Designing a minibinder against a VOC family protein

The target, a VOC family protein from Pseudomonadota: MSLSVLLFCTDLEQTRRFYSEILGFDVVDLNTSSFRAIKGRATDSFGGGSQITSKSASHILFTSQDLWRTAPQLSGTIYLTIDDIDDYFRAVKEHVNIAWTLQDMPYGTREFAIRDCNGYYLAFVQGDA

The starting minibinder, 63 residues long: GRPLTDKEKLRELARYLKENDEVVIPMPGGKFIVLSANSNPDDFTEEELKAAAFVYELLVASQ

Here is the predicted structure of the unmutated complex.
């Protein structure tokens, strides 16, 4: 039904605003140090050079509680399936750090990727209409 | 009553998750664990269980 990914962030309010105001995610607080971010109908996780797999529906859980006493890191890419990717890219491209621009990938998707305010890679993939 | 152990928290989280739900937790060293309704606490290290217990607190206990 859903895929959730737990990510650490050092500045919870900066991350909350980035996801809600810049990326247009729905943000729901979980407690004083954590929130859930949801984009459209689903988010998926998927690692390019790592072991993260993708699924049809996803939430990102952000926490400022430092479980690992390390800077935010993820050795892979979070993949999110969305509708109307061309419109979305146009809306966000000038406000984010683009990791790779909107393109048709050799493996058959249309996607682009950004680095978020914490340095995490997010790839947005065109869902089927 | 007494606080739940980390293994007990993971069992409760697994009961809370629906059949196709997954929770991915990145771990130190560039690895990750995946939690589901079928997760067995005996398959995880103490460090992984602490992370799973945190997710239980976040998704189950705080509700």

The site combines a target strand running from S2 to L7, neighboring strand residues such as L30, S34, L61 and T63, and loop residues including Q65, L67 and W68. The binder's first strand pairs with the target's S2 to L6 stretch through backbone hydrogen bonds, while its second helix lies across the adjacent surface. All structures and binding outcomes here come from computation, not measurement.

1. Do E22F and F54G together bring a gain in affinity? No, predicted affinity falls far below that of the starting design. Binder E22, in the first strand, makes backbone hydrogen bonds with target S2 and S4, and binder F54, in the second helix, rests against target L6, T63, Q65 and L67. The variant cannot be placed reliably on the target. Glycine removes the aromatic ring and tends to destabilize helices, which is a plausible cause, although the two replacements are not separated here.

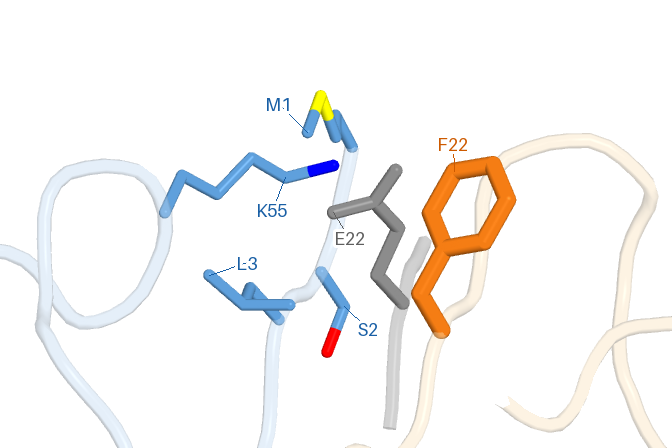
E22F is shown near target M1, S2, L3 and K55, with the old side chain in gray, the new one in orange and the target residues in blue. Throughout, dashed lines are the polar contacts of just the one model drawn; only those that persist from model to model count as bonds in the text.

2. Is V55M an upgrade? No, it is a predicted downgrade. In the binder's second helix, V55 only grazes target L6, whereas methionine packs against it. Elsewhere, binder V23 loses contact with target S4, and binder A51 with target W68. The longer side chain may gain its contact at the expense of the surrounding fit.

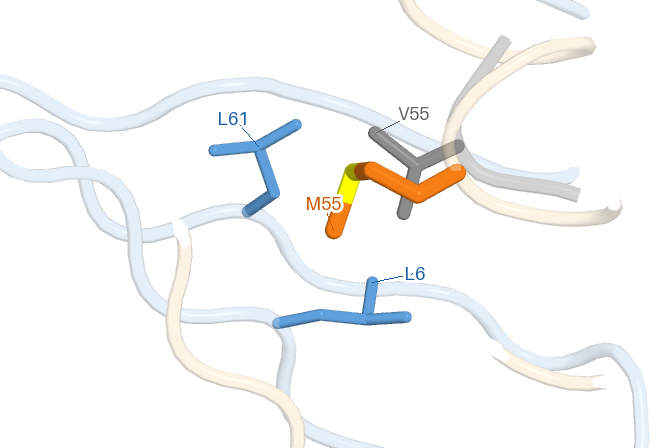
V55M is shown with target L6 and L61.

3. Can V23A with L58I be regarded as beneficial for engaging the target? No, the pair is predicted to be highly detrimental. Alanine at binder strand position 23 retains little of valine's contact with target S4. At helix position 58, isoleucine meets target L30, S34 and L61 just as leucine does, and binder I25 gains contact with target W68. Reduced strand packing could be responsible, as could isoleucine's poorer suitability for a helix.

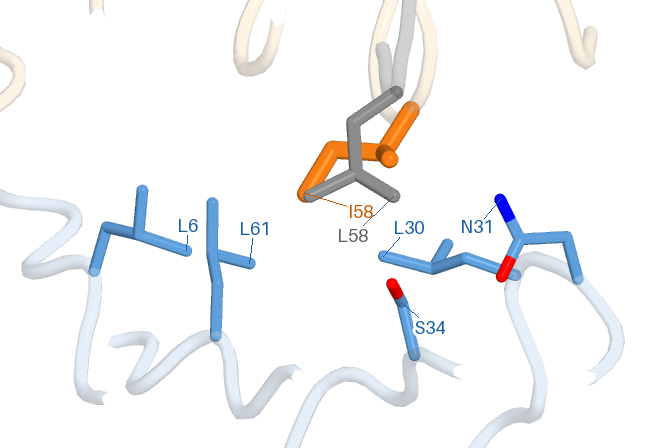
L58I is shown among target L6, L30, N31, S34 and L61.

4. Is N20Q a gain-of-affinity replacement? No, computed affinity is essentially unchanged. This binder loop position lies against target M1 with either amide side chain, so the extra methylene seems to add nothing useful. The starting design remains the best so far.

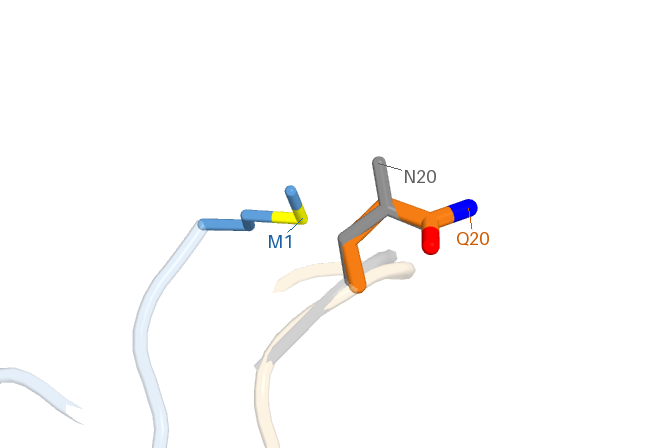
N20Q is shown beside target M1.

5. Is A51L an upgrade? Yes, it is a predicted upgrade, and it is carried forward. In the binder's second helix, alanine touches target W68, while leucine reaches target L67 instead. Binder I25 picks up target W68 and binder P26 picks up target L7, although binder V24 loses target V5, and binder M27 and P28 lose target W68. The hydrophobic contact between leucines, together with this repacking, apparently outweighs the losses.

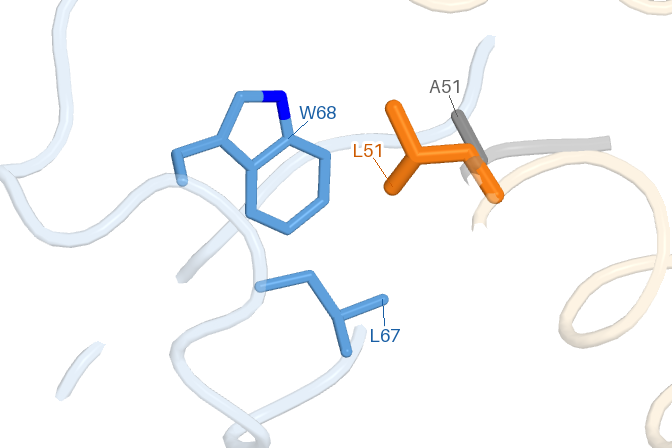
A51L is shown with target L67 and W68.

6. Can G30Q with V55W be considered beneficial? No, modelled binding is far worse than for the best design so far. In the binder's second strand, Q30 turns a faint contact with target S75 into packing and a backbone hydrogen bond. In the helix, W55 spreads over target S4, L6 and L61, where valine only skims L6. Binder L51 gains target W68, but binder V23, I25 and L59 lose target S4, W68 and L61, respectively. As with methionine, bulk at position 55 may displace its neighbors, though losing glycine's flexibility at position 30 could also matter.

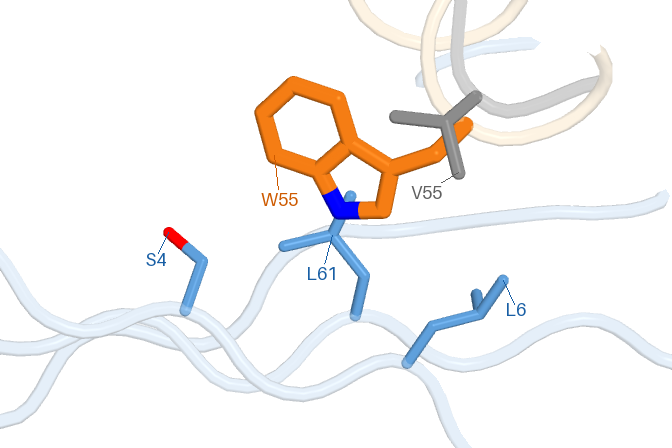
V55W is shown with target S4, L6 and L61.

7. Does V24E bring a gain in affinity? No, it reduces predicted affinity. This binder strand position keeps its backbone hydrogen bonds with target S4 and L6, and glutamate adds contact with target L3. The likely costs are a charge beside a hydrophobic side chain and the loss of valine's strong preference for strands.

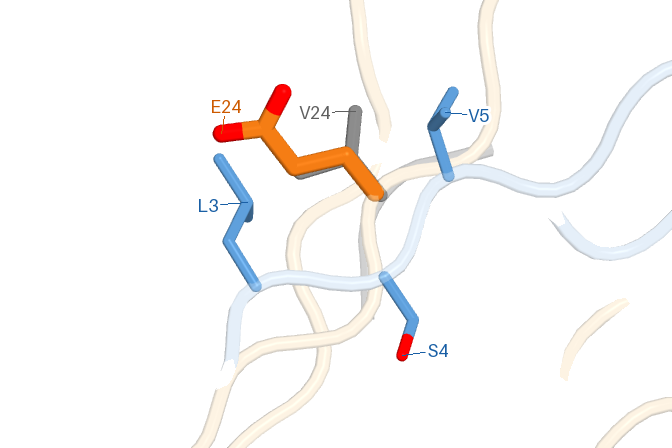
V24E is shown alongside target L3, S4 and V5.

8. Is N20V with L51T an upgrade? No, the prediction is a downgrade. Binder loop position 20 still touches target M1, but threonine at helix position 51 gives up target L67 and finds no lasting partner. That loss fits the earlier advantage of leucine over alanine, although a contribution from N20V cannot be excluded.

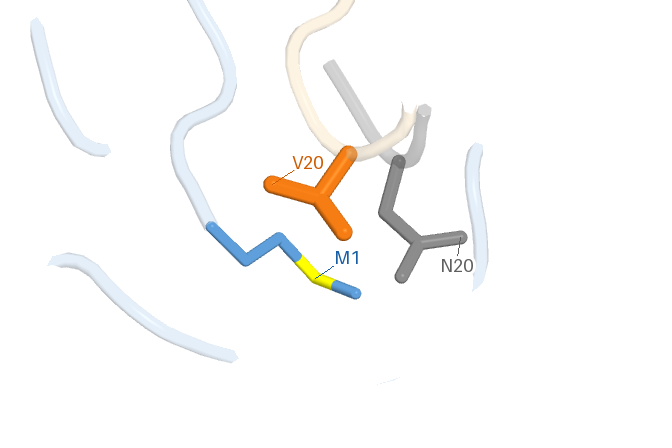
N20V is shown next to target M1.

9. Can F54R be regarded as beneficial for engagement? No, it is predicted to be severely detrimental. The binder's phenylalanine sits among target L6, T63, Q65 and L67. Of these, arginine keeps only L67, adding a hydrogen bond to its backbone, and it comes up against the positively charged target R69. The binder shifts: its E22, V24 and V55 gain target L3, V5 and L6, respectively, while its V23 loses target S4 and its L58 loses target L30 and S34. Lost aromatic packing and charge repulsion probably outweigh the new bond.

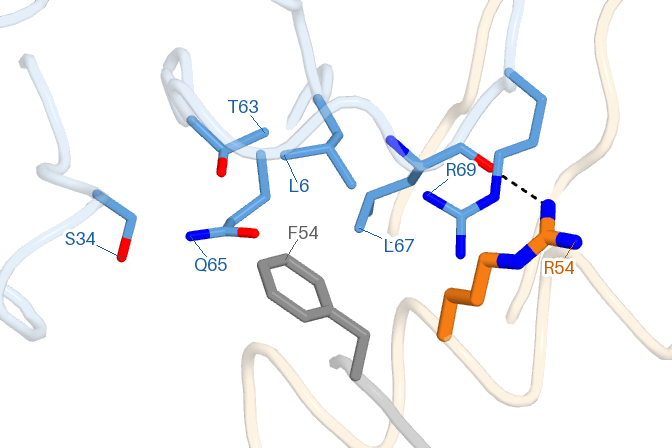
F54R is shown among target L6, T63, Q65, L67 and R69.

10. Do P26A and L59I raise affinity? No, computed affinity drops sharply. Binder P26, in the first strand, nestles against target V5, L7 and L74; alanine loses these contacts and keeps only the backbone hydrogen bond to target W68. In the helix, binder L59 packs against target L61, whereas isoleucine merely brushes target R36 and L61. Binder L51 also gains target W68 as binder I25 loses it. Both replacements thin the hydrophobic packing, so either could be responsible.

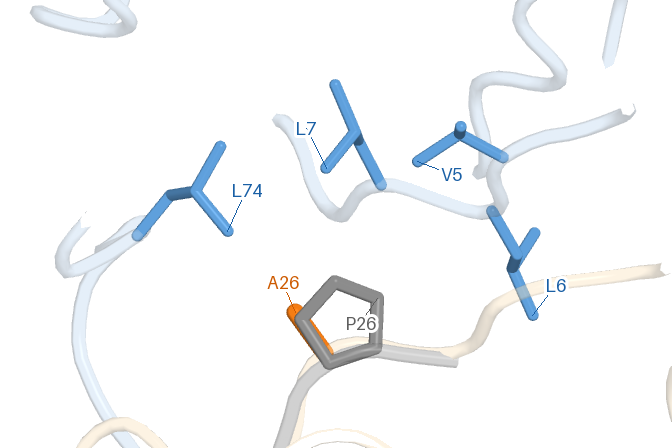
P26A is shown with target V5, L6, L7 and L74.

11. Is I25V with K31G an upgrade? Yes, the pair is a predicted upgrade, and both join A51L in the best design so far. In the binder's first strand, I25 contacts target L6 and W68, while the smaller valine only just reaches L6. Position 31, in the second strand, has no stable target contact before or after. Binder P26 loses target V5 and L7, but binder V24 gains target V5, binder P28 gains target W68, and binder S62 forms a hydrogen bond to the backbone of target L30. The benefit may come from a resettling of the interface, and neither replacement can be credited alone.

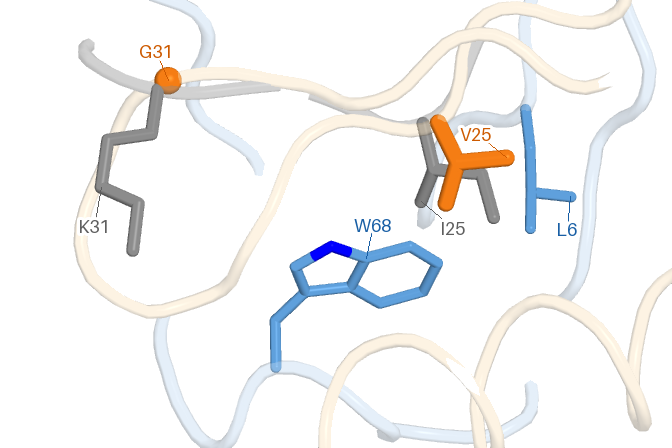
I25V and K31G are shown with target L6 and W68.

12. Can V23N with F54Q be called beneficial? No, the expected effect on binding is strongly detrimental. Binder V23 contacts target S4 from the strand, and binder F54 covers target L6, T63, Q65 and L67 from the helix. With polar amides at both positions, no dependable bound arrangement emerges. This agrees with the other variants lacking F54, although asparagine is also a poor strand former.

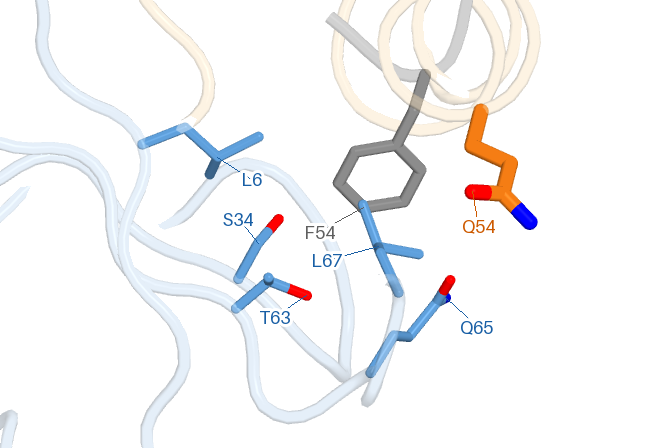
F54Q is shown among target L6, S34, T63, Q65 and L67.

13. Do E22Q and V24L yield a gain in affinity? No, predicted affinity stays about the same, and neither is kept. These binder strand positions preserve their backbone hydrogen bonds with target S2, S4 and L6, and leucine adds target L3 to valine's contact with target V5. Set beside V24E, this suggests that position 24 accepts extra hydrophobic bulk more readily than a negative charge.

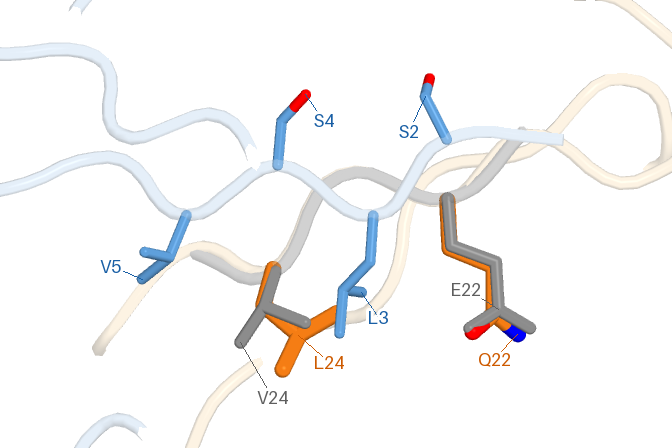
V24L and E22Q are shown along target S2, L3, S4 and V5.

14. Is E22H an upgrade? No, it is more of a sidegrade in the prediction, so E22 stays. Histidine makes the same backbone hydrogen bonds with target S2 and S4. Because this binder position engages through its main chain, the choice among these polar side chains seems to matter little.

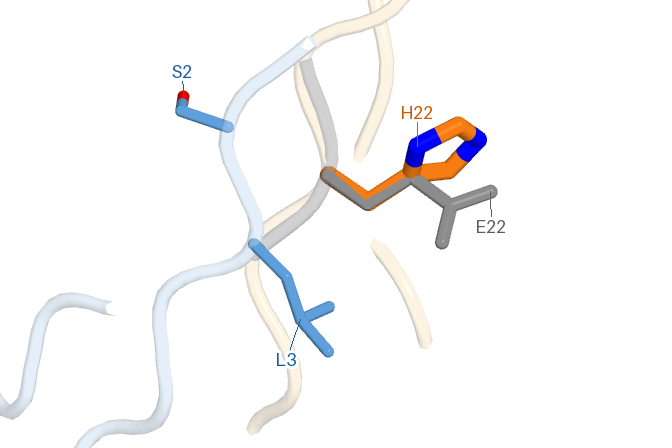
E22H is shown beside target S2 and L3.

15. Can E22Q with L58R be regarded as beneficial? No, the pair is computed to be very detrimental to binding. Binder Q22 preserves the strand pairing. At helix position 58, leucine's packing against target L30 and S34 gives way to arginine's contact with target N31 and hydrogen bonds to target S34 and Q65. Binder S62 also loses its bond to target L30. Since E22Q is tolerated alongside V24L, L58R is the likelier cause, with polar contacts apparently a poor exchange for leucine's fit.

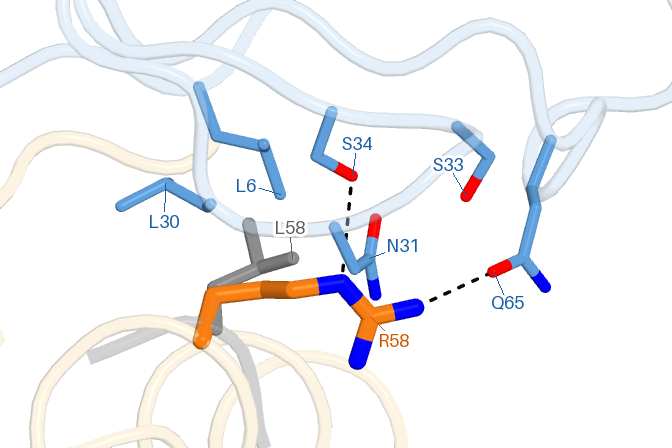
L58R is shown among target L30, N31, S34 and Q65.

16. Do L51V and L58N improve affinity? No, they greatly reduce predicted affinity. In the binder's second helix, V51 keeps leucine's contact with target L67, but N58 trades packing against target L30 and S34 for glancing contacts with these and target N31, T63 and Q65. Binder V25 gains packing against target L6. The loosened fit at position 58 is the more evident explanation, though the smaller, beta-branched valine may contribute.

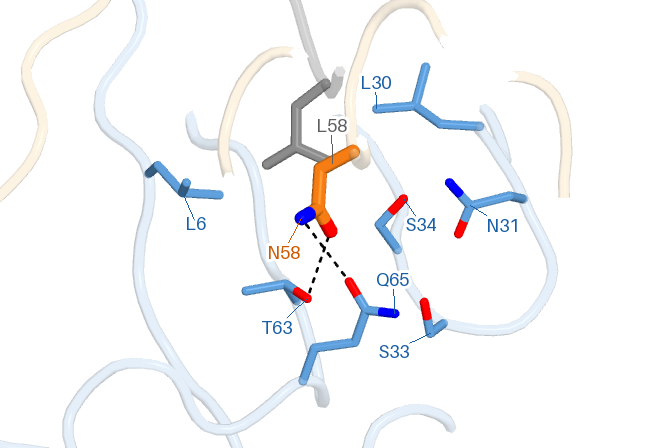
L58N is shown among target L30, N31, S34, T63 and Q65.

The best design overall carries A51L, I25V and K31G, has a confidently modelled interface, and is predicted to bind better than the start: GRPLTDKEKLRELARYLKENDEVVVPMPGGGFIVLSANSNPDDFTEEELKLAAFVYELLVASQ

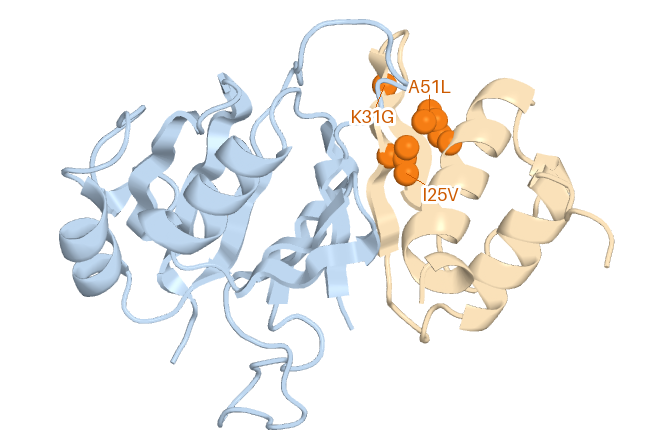
The final complex is shown with the target in pale blue, the binder in pale orange and the side chains that differ from the start as orange spheres.

For this target, the predictions favor a binder that pairs a strand with target S2 to L6 and lays hydrophobic helix side chains beside it. Binder positions 22 and 24 supply the backbone pairing: 22 accepts glutamate, glutamine or histidine, while 24 suits valine or leucine better than glutamate. On the helix, the preferred residues are an aromatic F54 against target L6, T63, Q65 and L67, a leucine at 51 against target L67, and a leucine at 58 against target L30 and S34. The support for binder L58, like that for V23, P26, L59 and the V25 and G31 combination, comes only from paired replacements.

The predictions disfavor glycine or polar side chains at binder position 54, polar ones at 58, and bulky ones at 55. They also caution against judging a replacement by its new contacts alone, since extra packing or hydrogen bonds at one position often come with a poorer fit elsewhere.